# Side-chain edits to a minibinder against a clostridial DUF5680 protein

The target was a DUF5680 domain-containing protein from Clostridia, possibly a single domain of it. Its binding site combined helical surfaces with nearby loops and strands, placing hydrophobic patches among charged side chains.

Target sequence: MLDLLQRTIIEGRLSCYVKKTKEFNPYEKSDVYDWEFKKEINRYIFKDSYRGFNPYAGVEIIIEKDSNKVVWICDYVGYVLDKCPIGANQVYDFLKEARAKHLVECKDNLFKDFTYEKELLKYKSIFELKATGVLEKTDIYYDKELIAQHIASGIVKI

Starting minibinder, 92 residues: GEEGEEDEEEQEAFSAFLSNLFDALDDFEAGKISLEEALERVLAAISAYNPEEVEPFAQAFREGLAEDPEGFLRDIIKTLLADLVVKMALQP

Co-folded model of the target and the binder:
């Protein structure tokens, strides 16, 4: 069973960038970031804000409602290499699919390594945990060649 | 606006769907409900959010059990739910 904070991260991520499609955009435009998302999930407020497309950069924040205490902050950057033989949109569709699989299939800890393959695309996510810090390195390969990365660094504050 | 209200309703419907799914799985893992009760709650959540996916899910579940009758039923359910979430999130 996942703890409540990790479940909030999962539900939040599924509700924003995984749910985003051509026909439904859960994000709102932002002056500071290009796009912002905010949602109450149980006792928490989940926020995700990002800028750019290729490369992109953003931040997740979870706030405990009653205390207004920040309990999770995670900065991320990502990109698709120019040499990639398919378009960045196609890579990001695959990234969304792999993320959704990971978020739904994880059992007791979201921050465990995960691999997903489809056709010539391979997603490999590795996590390193130190104290309250979480480092994520996610690589995407096309036909065994590295073509995209997503790097994130998060802190759980208790 | 009207468009903002429809987006809010969809976001609330999707949030309820996720909450119902994870609550059923958590209750099953904690031993609070049987597998049959968990499946009923999952099918009810699918029916409330996207009723067209009830039968494909039920069929895939039956096929999964037939292929691996000694497998872990939670793993089958989670795999099928992940596929469903991806399908709904990636549909044009």

Binder helix 1 lay along target R7, L14, K19 and F24, while binder helix 4 faced the stretch around target K101 and V104. All structures and outcomes were computed, and none was confirmed by experiment. Each trial was compared with the parent sequence, meaning the best design up to that point.

## 1. F22R

F22R made the modelled interaction far weaker. Binder F22, in helix 1, had rested against target R7, I10, E11 and L14, and the variant could not be placed reliably. Arginine probably suited neither the hydrophobic I10 and L14 nor the positive R7.

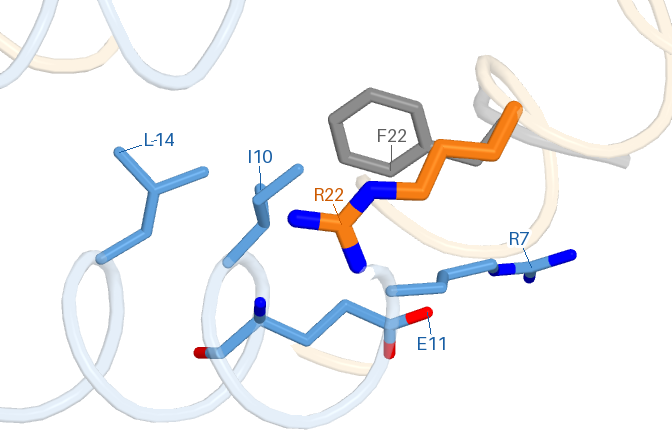
F22R overlaid on the parent pose, with the old side chain gray, the new one orange and target R7, I10, E11 and L14 blue. Only one of the repeated predictions is pictured each time, with dashes for its possible hydrogen bonds; the description keeps to bonds found in a majority of the models.

## 2. D83E/P92A

Predicted affinity fell with D83E/P92A. Binder D83, in helix 4, had formed a salt bridge with target K101, while the terminal P92 only grazed target E23. The variant's pose was uncertain. Glutamate kept the charge, so its extra length may have disturbed the pairing, although P92A could also have contributed.

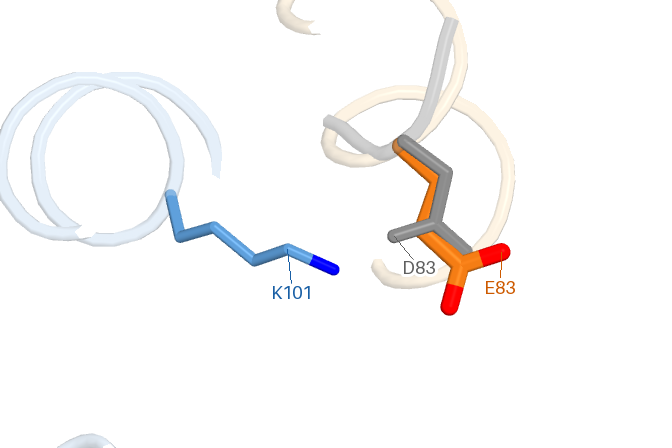
D83E beside target K101.

## 3. L81A/A89E

L81A/A89E was predicted to diminish binding severely. In binder helix 4, L81 had brushed target V104 and A89 had sat against target V18. No dependable pose emerged. A charge beside valine, or lost support from leucine, could have been responsible.

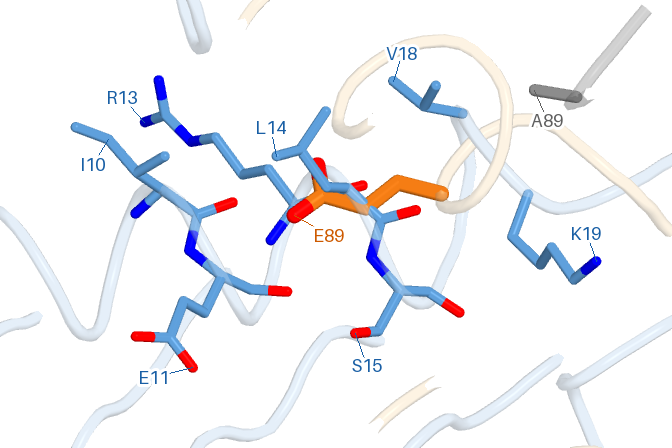
A89E on the parent pose, near target L14, S15, V18 and K19.

## 4. D83Y

With D83Y, predicted affinity decreased sharply. The model could not position this variant with confidence, but a bulky, neutral tyrosine presumably could not replace the salt bridge from binder D83 to target K101.

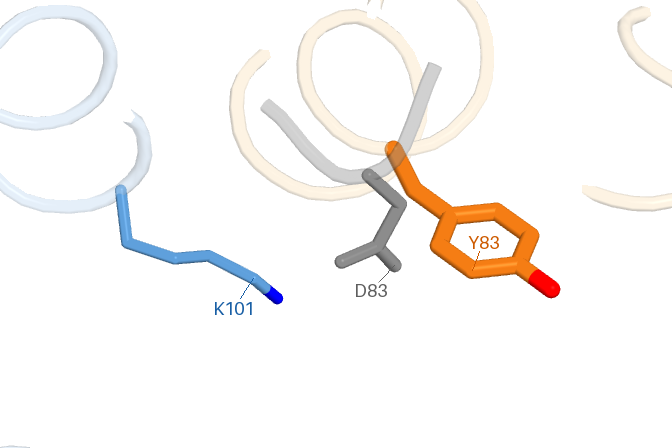
D83Y on the parent pose, with target K101.

## 5. D26L

The D26L variant was less likely to bind, by the model. Binder D26, in helix 1, had touched target M1 and paired with target R7. Leucine's placement was unresolved, but losing an acid beside that arginine was a plausible cost.

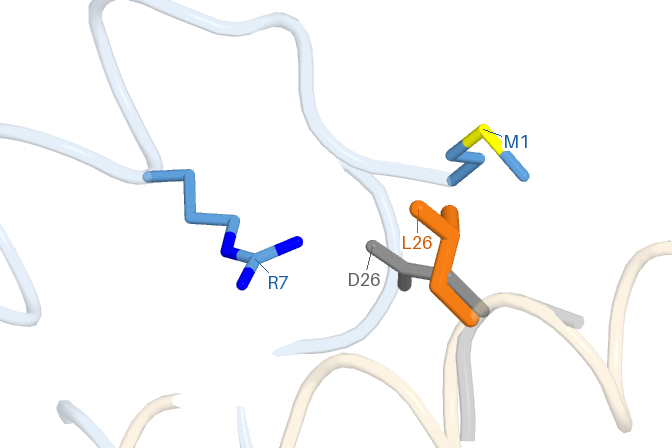
D26L on the parent pose, with target M1 and R7.

## 6. Y49Q/D83H

Y49Q/D83H greatly weakened the modelled interaction. Binder Y49, in helix 2, had hydrogen-bonded to target K19, and the variant lacked a reliable pose. Removing the acid opposite target K101 may again have mattered, though its effect could not be separated from that of Y49Q.

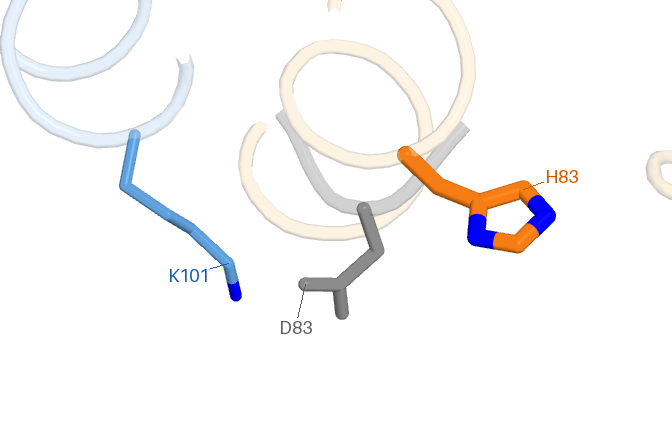
D83H on the parent pose, with target K101.

## 7. E10Y

Predicted affinity decreased with E10Y. Binder E10, in helix 1, had lain against target K19 and F24, forming a salt bridge with the lysine. The new arrangement was uncertain; a large, rigid ring may have fitted poorly there. The starting design remained the parent sequence.

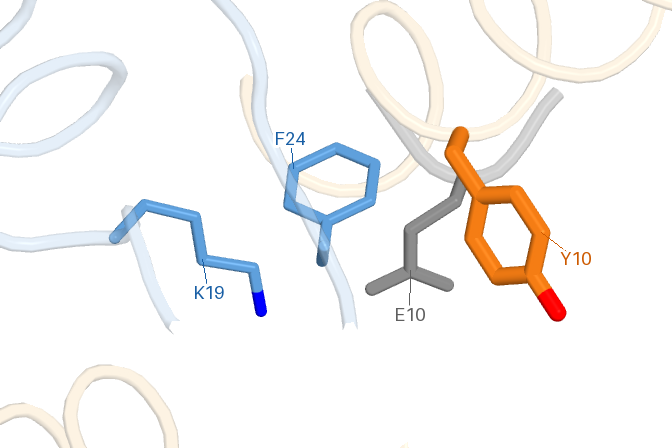
E10Y beside target K19 and F24.

## 8. Q11L

Q11L was predicted to boost binding and was carried forward. Binder Q11, in helix 1, had hydrogen-bonded to the backbone of target S15 and contacted F24 and P26. Leucine instead nestled against target P26 and F37, suggesting that nonpolar packing there outweighed the hydrogen bond.

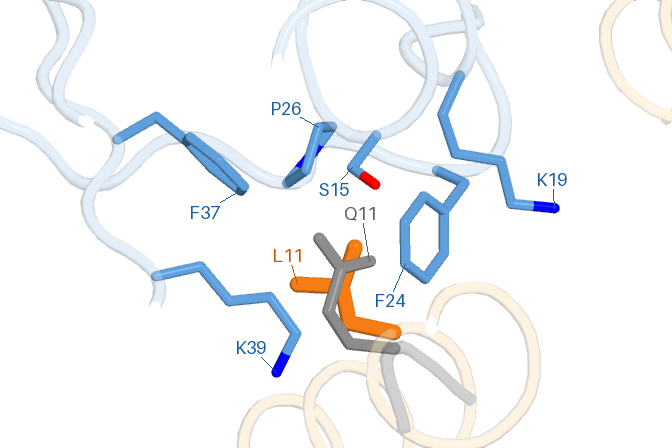
Q11L among target S15, F24, P26 and F37.

## 9. V86M/M88Y

V86M/M88Y weakened the modelled interaction and was not kept. In binder helix 4, V86 had contacted target E97, and methionine also reached A100 and K101. Binder residue 88 only skimmed target K19 in either form. These contacts did not explain the decline.

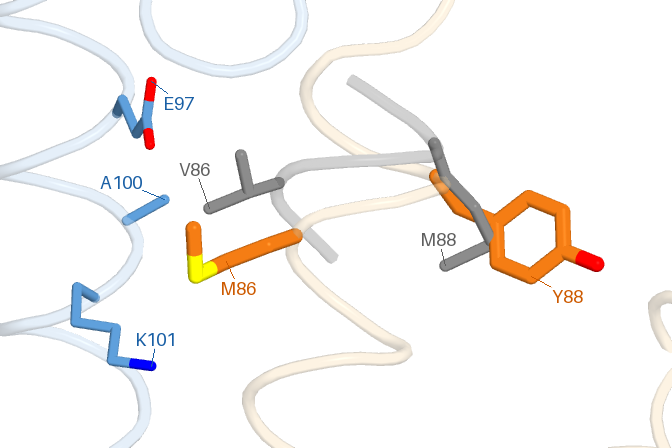
V86M/M88Y with target E97, A100 and K101.

## 10. K78R

Predicted affinity rose with K78R, which joined the parent sequence. Binder K78, in helix 4, had leaned on target E105 and hydrogen-bonded to the C106 backbone. Arginine kept both contacts, bonded to the target V104 backbone as well and lay against K107. Its branched guanidinium group probably bridged the backbone carbonyls better. Elsewhere, binder L90 gained contact with target E97.

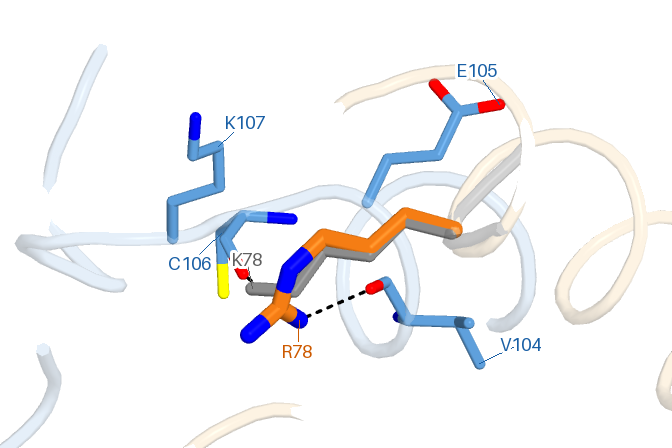
K78R with target V104, E105, C106 and K107.

## 11. I76G/L90N

The modelled interaction grew stronger with I76G/L90N, and both helix 4 edits were retained. Binder residue 76 had no stable target contact before or after, while residue 90 went from resting on target E97 to grazing T21.

Other contacts shifted. The binder R74 backbone bonded to target K107, binder V85 met target L14, and binder L11 traded target F24 for S15. Binder F14 and L18 lost contact with target L14 and E11, respectively. A small repositioning may have helped, but neither edit could be credited alone.

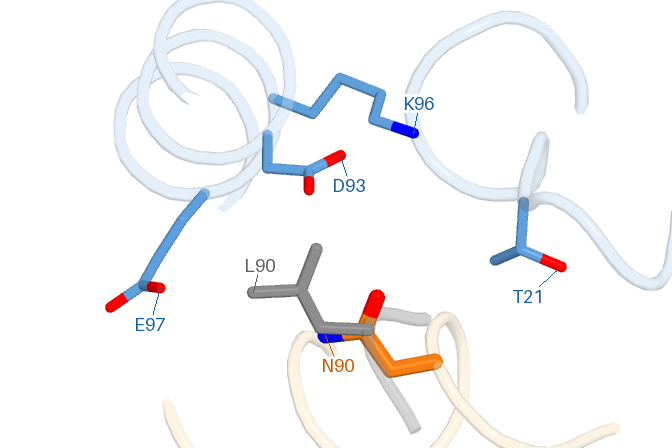
L90N with target T21, D93, K96 and E97.

## 12. T79N

T79N left predicted affinity about the same and was not kept. Binder T79, in helix 4, had scarcely reached target E105, whereas asparagine hydrogen-bonded to it. The new bond may merely have replaced bonds to water.

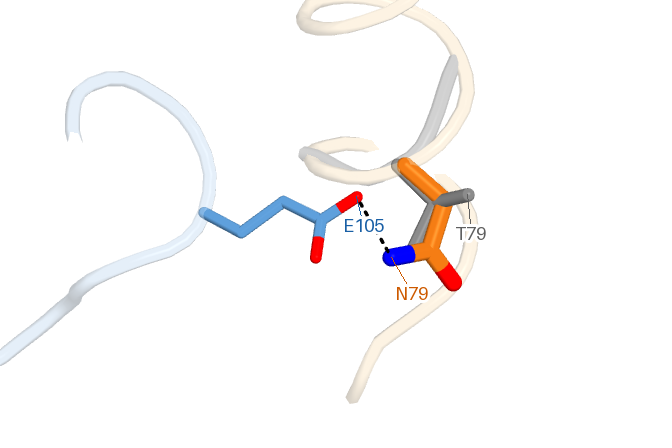
T79N beside target E105.

## 13. E29Y/T79N

The modelled interaction held roughly steady with E29Y/T79N, so the parent sequence stood. In binder helix 1, residue 29 lost a marginal contact with target K107. Binder N79 again bonded to target E105, binder D75 paired with target K107, and binder V86 met target K101. However, binder R78 lost its bonds to the target backbone, possibly cancelling those gains.

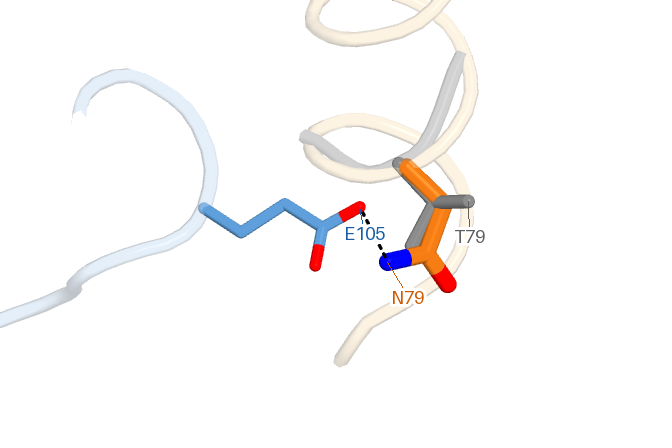
T79N in the double variant, with target E105.

## 14. E10I

E10I had little effect on predicted affinity and was not adopted. Isoleucine kept contact with target F24 but lost the salt bridge to target K19, which gained a hydrogen bond to the binder A89 backbone. The bridge thus seemed dispensable in this parent sequence, suggesting that shape had contributed to the E10Y result.

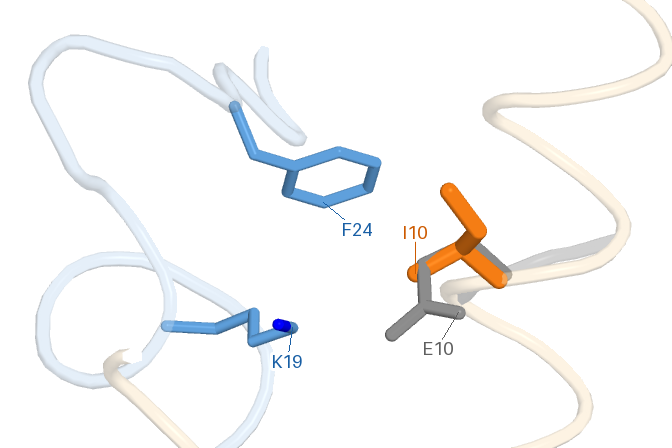
E10I beside target K19 and F24.

## 15. A82L

Predicted affinity fell steeply with A82L. Binder A82, in helix 4, had fitted against target K101, V104 and E105, whereas leucine met A100, K101 and V104. Although contacts formed elsewhere, binder D83 lost its salt bridge to target K101, and binder S15 and V85 parted from target K39 and L14, respectively. The larger side chain probably wedged the surfaces apart.

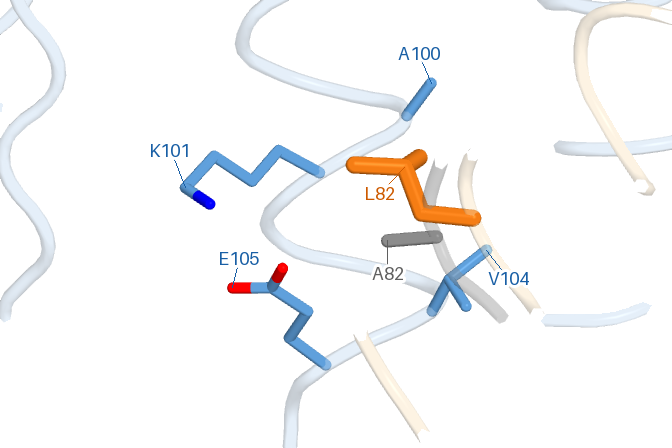
A82L among target A100, K101, V104 and E105.

## 16. N20Q

By the model, the N20Q variant was about as likely to bind as the parent sequence, which was retained. Neither amide at this position in binder helix 1 made a lasting target contact.

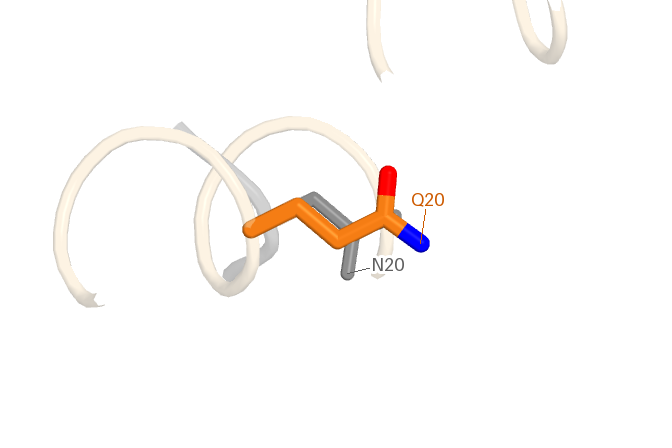
N20Q, with no target residue close enough to be drawn.

## 17. V86L

V86L scarcely changed the strength of the modelled interaction and was not kept. Leucine added target A100 and K101 to the existing E97 contact. Binder T79 bonded to target E105 and binder A89 met target K19, but binder A82 lost contact with E105. As with V86M/M88Y, wider contact brought no predicted benefit.

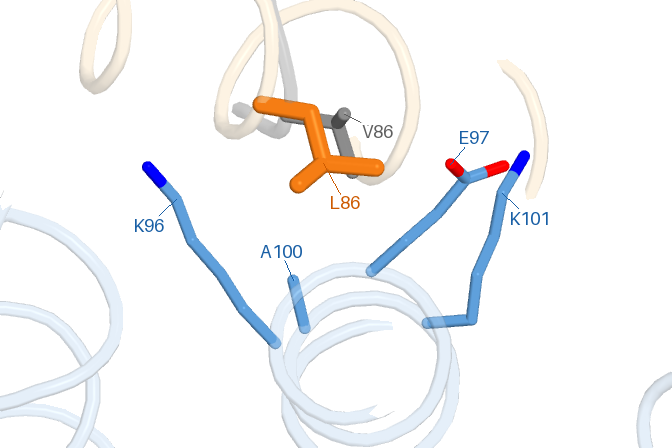
V86L with target K96, E97, A100 and K101.

## 18. A89N

Predicted affinity was essentially unchanged by A89N, which was not carried forward. Asparagine exchanged alanine's packing against target V18 for a hydrogen bond to its backbone, while contacts shifted around binder L11, F14, L18 and V85. The gains and losses apparently balanced.

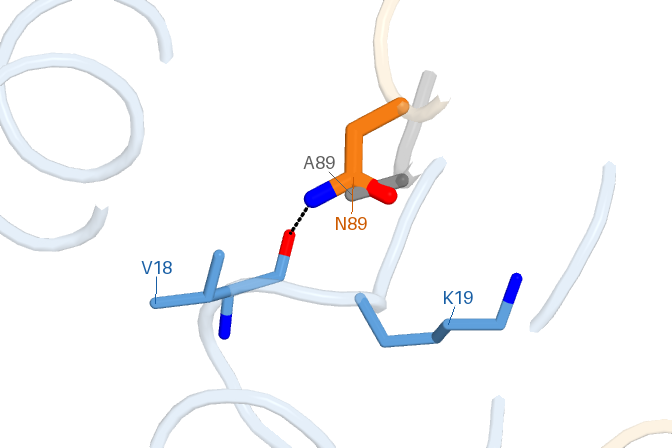
A89N beside target V18 and K19.

## The final design and what the predictions favored

The best design carried Q11L/I76G/K78R/L90N. Its interface was modelled with confidence, and its predicted affinity was far above that of the start.

Final sequence: GEEGEEDEEELEAFSAFLSNLFDALDDFEAGKISLEEALERVLAAISAYNPEEVEPFAQAFREGLAEDPEGFLRDGIRTLLADLVVKMANQP

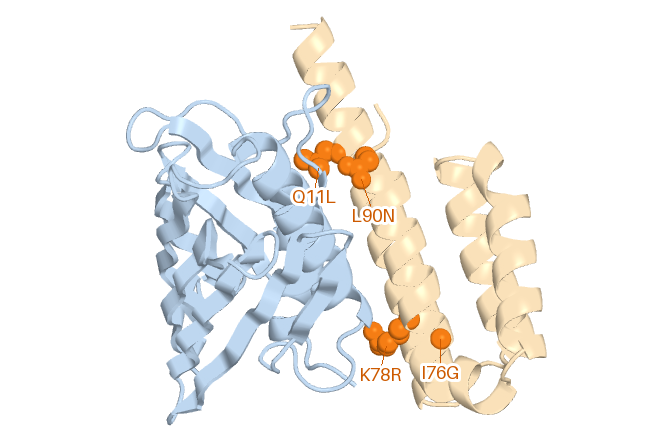
The final complex, with the target pale blue, the binder pale orange and side chains that differ from the start as orange spheres.

In binder helix 1, the predictions favored hydrophobic side chains on the target's nonpolar patches: F22 against I10 and L14, and L11 against P26 and F37. They also favored an acid at binder position 26, opposite target R7. In helix 4, they favored R78 bonding to the target backbone at V104 and C106, a small alanine at 82, and aspartate at 83 opposite target K101. Binder G76 and N90 were supported only as a pair.

The predictions argued against arginine at binder position 22, leucine at 26 or 82, and tyrosine at 10 or 83. D83E/P92A, L81A/A89E, Y49Q/D83H and V86M/M88Y were disfavored as combinations. New hydrogen bonds from binder positions 79 and 89, or a leucine at 86, were tolerated but offered no predicted gain.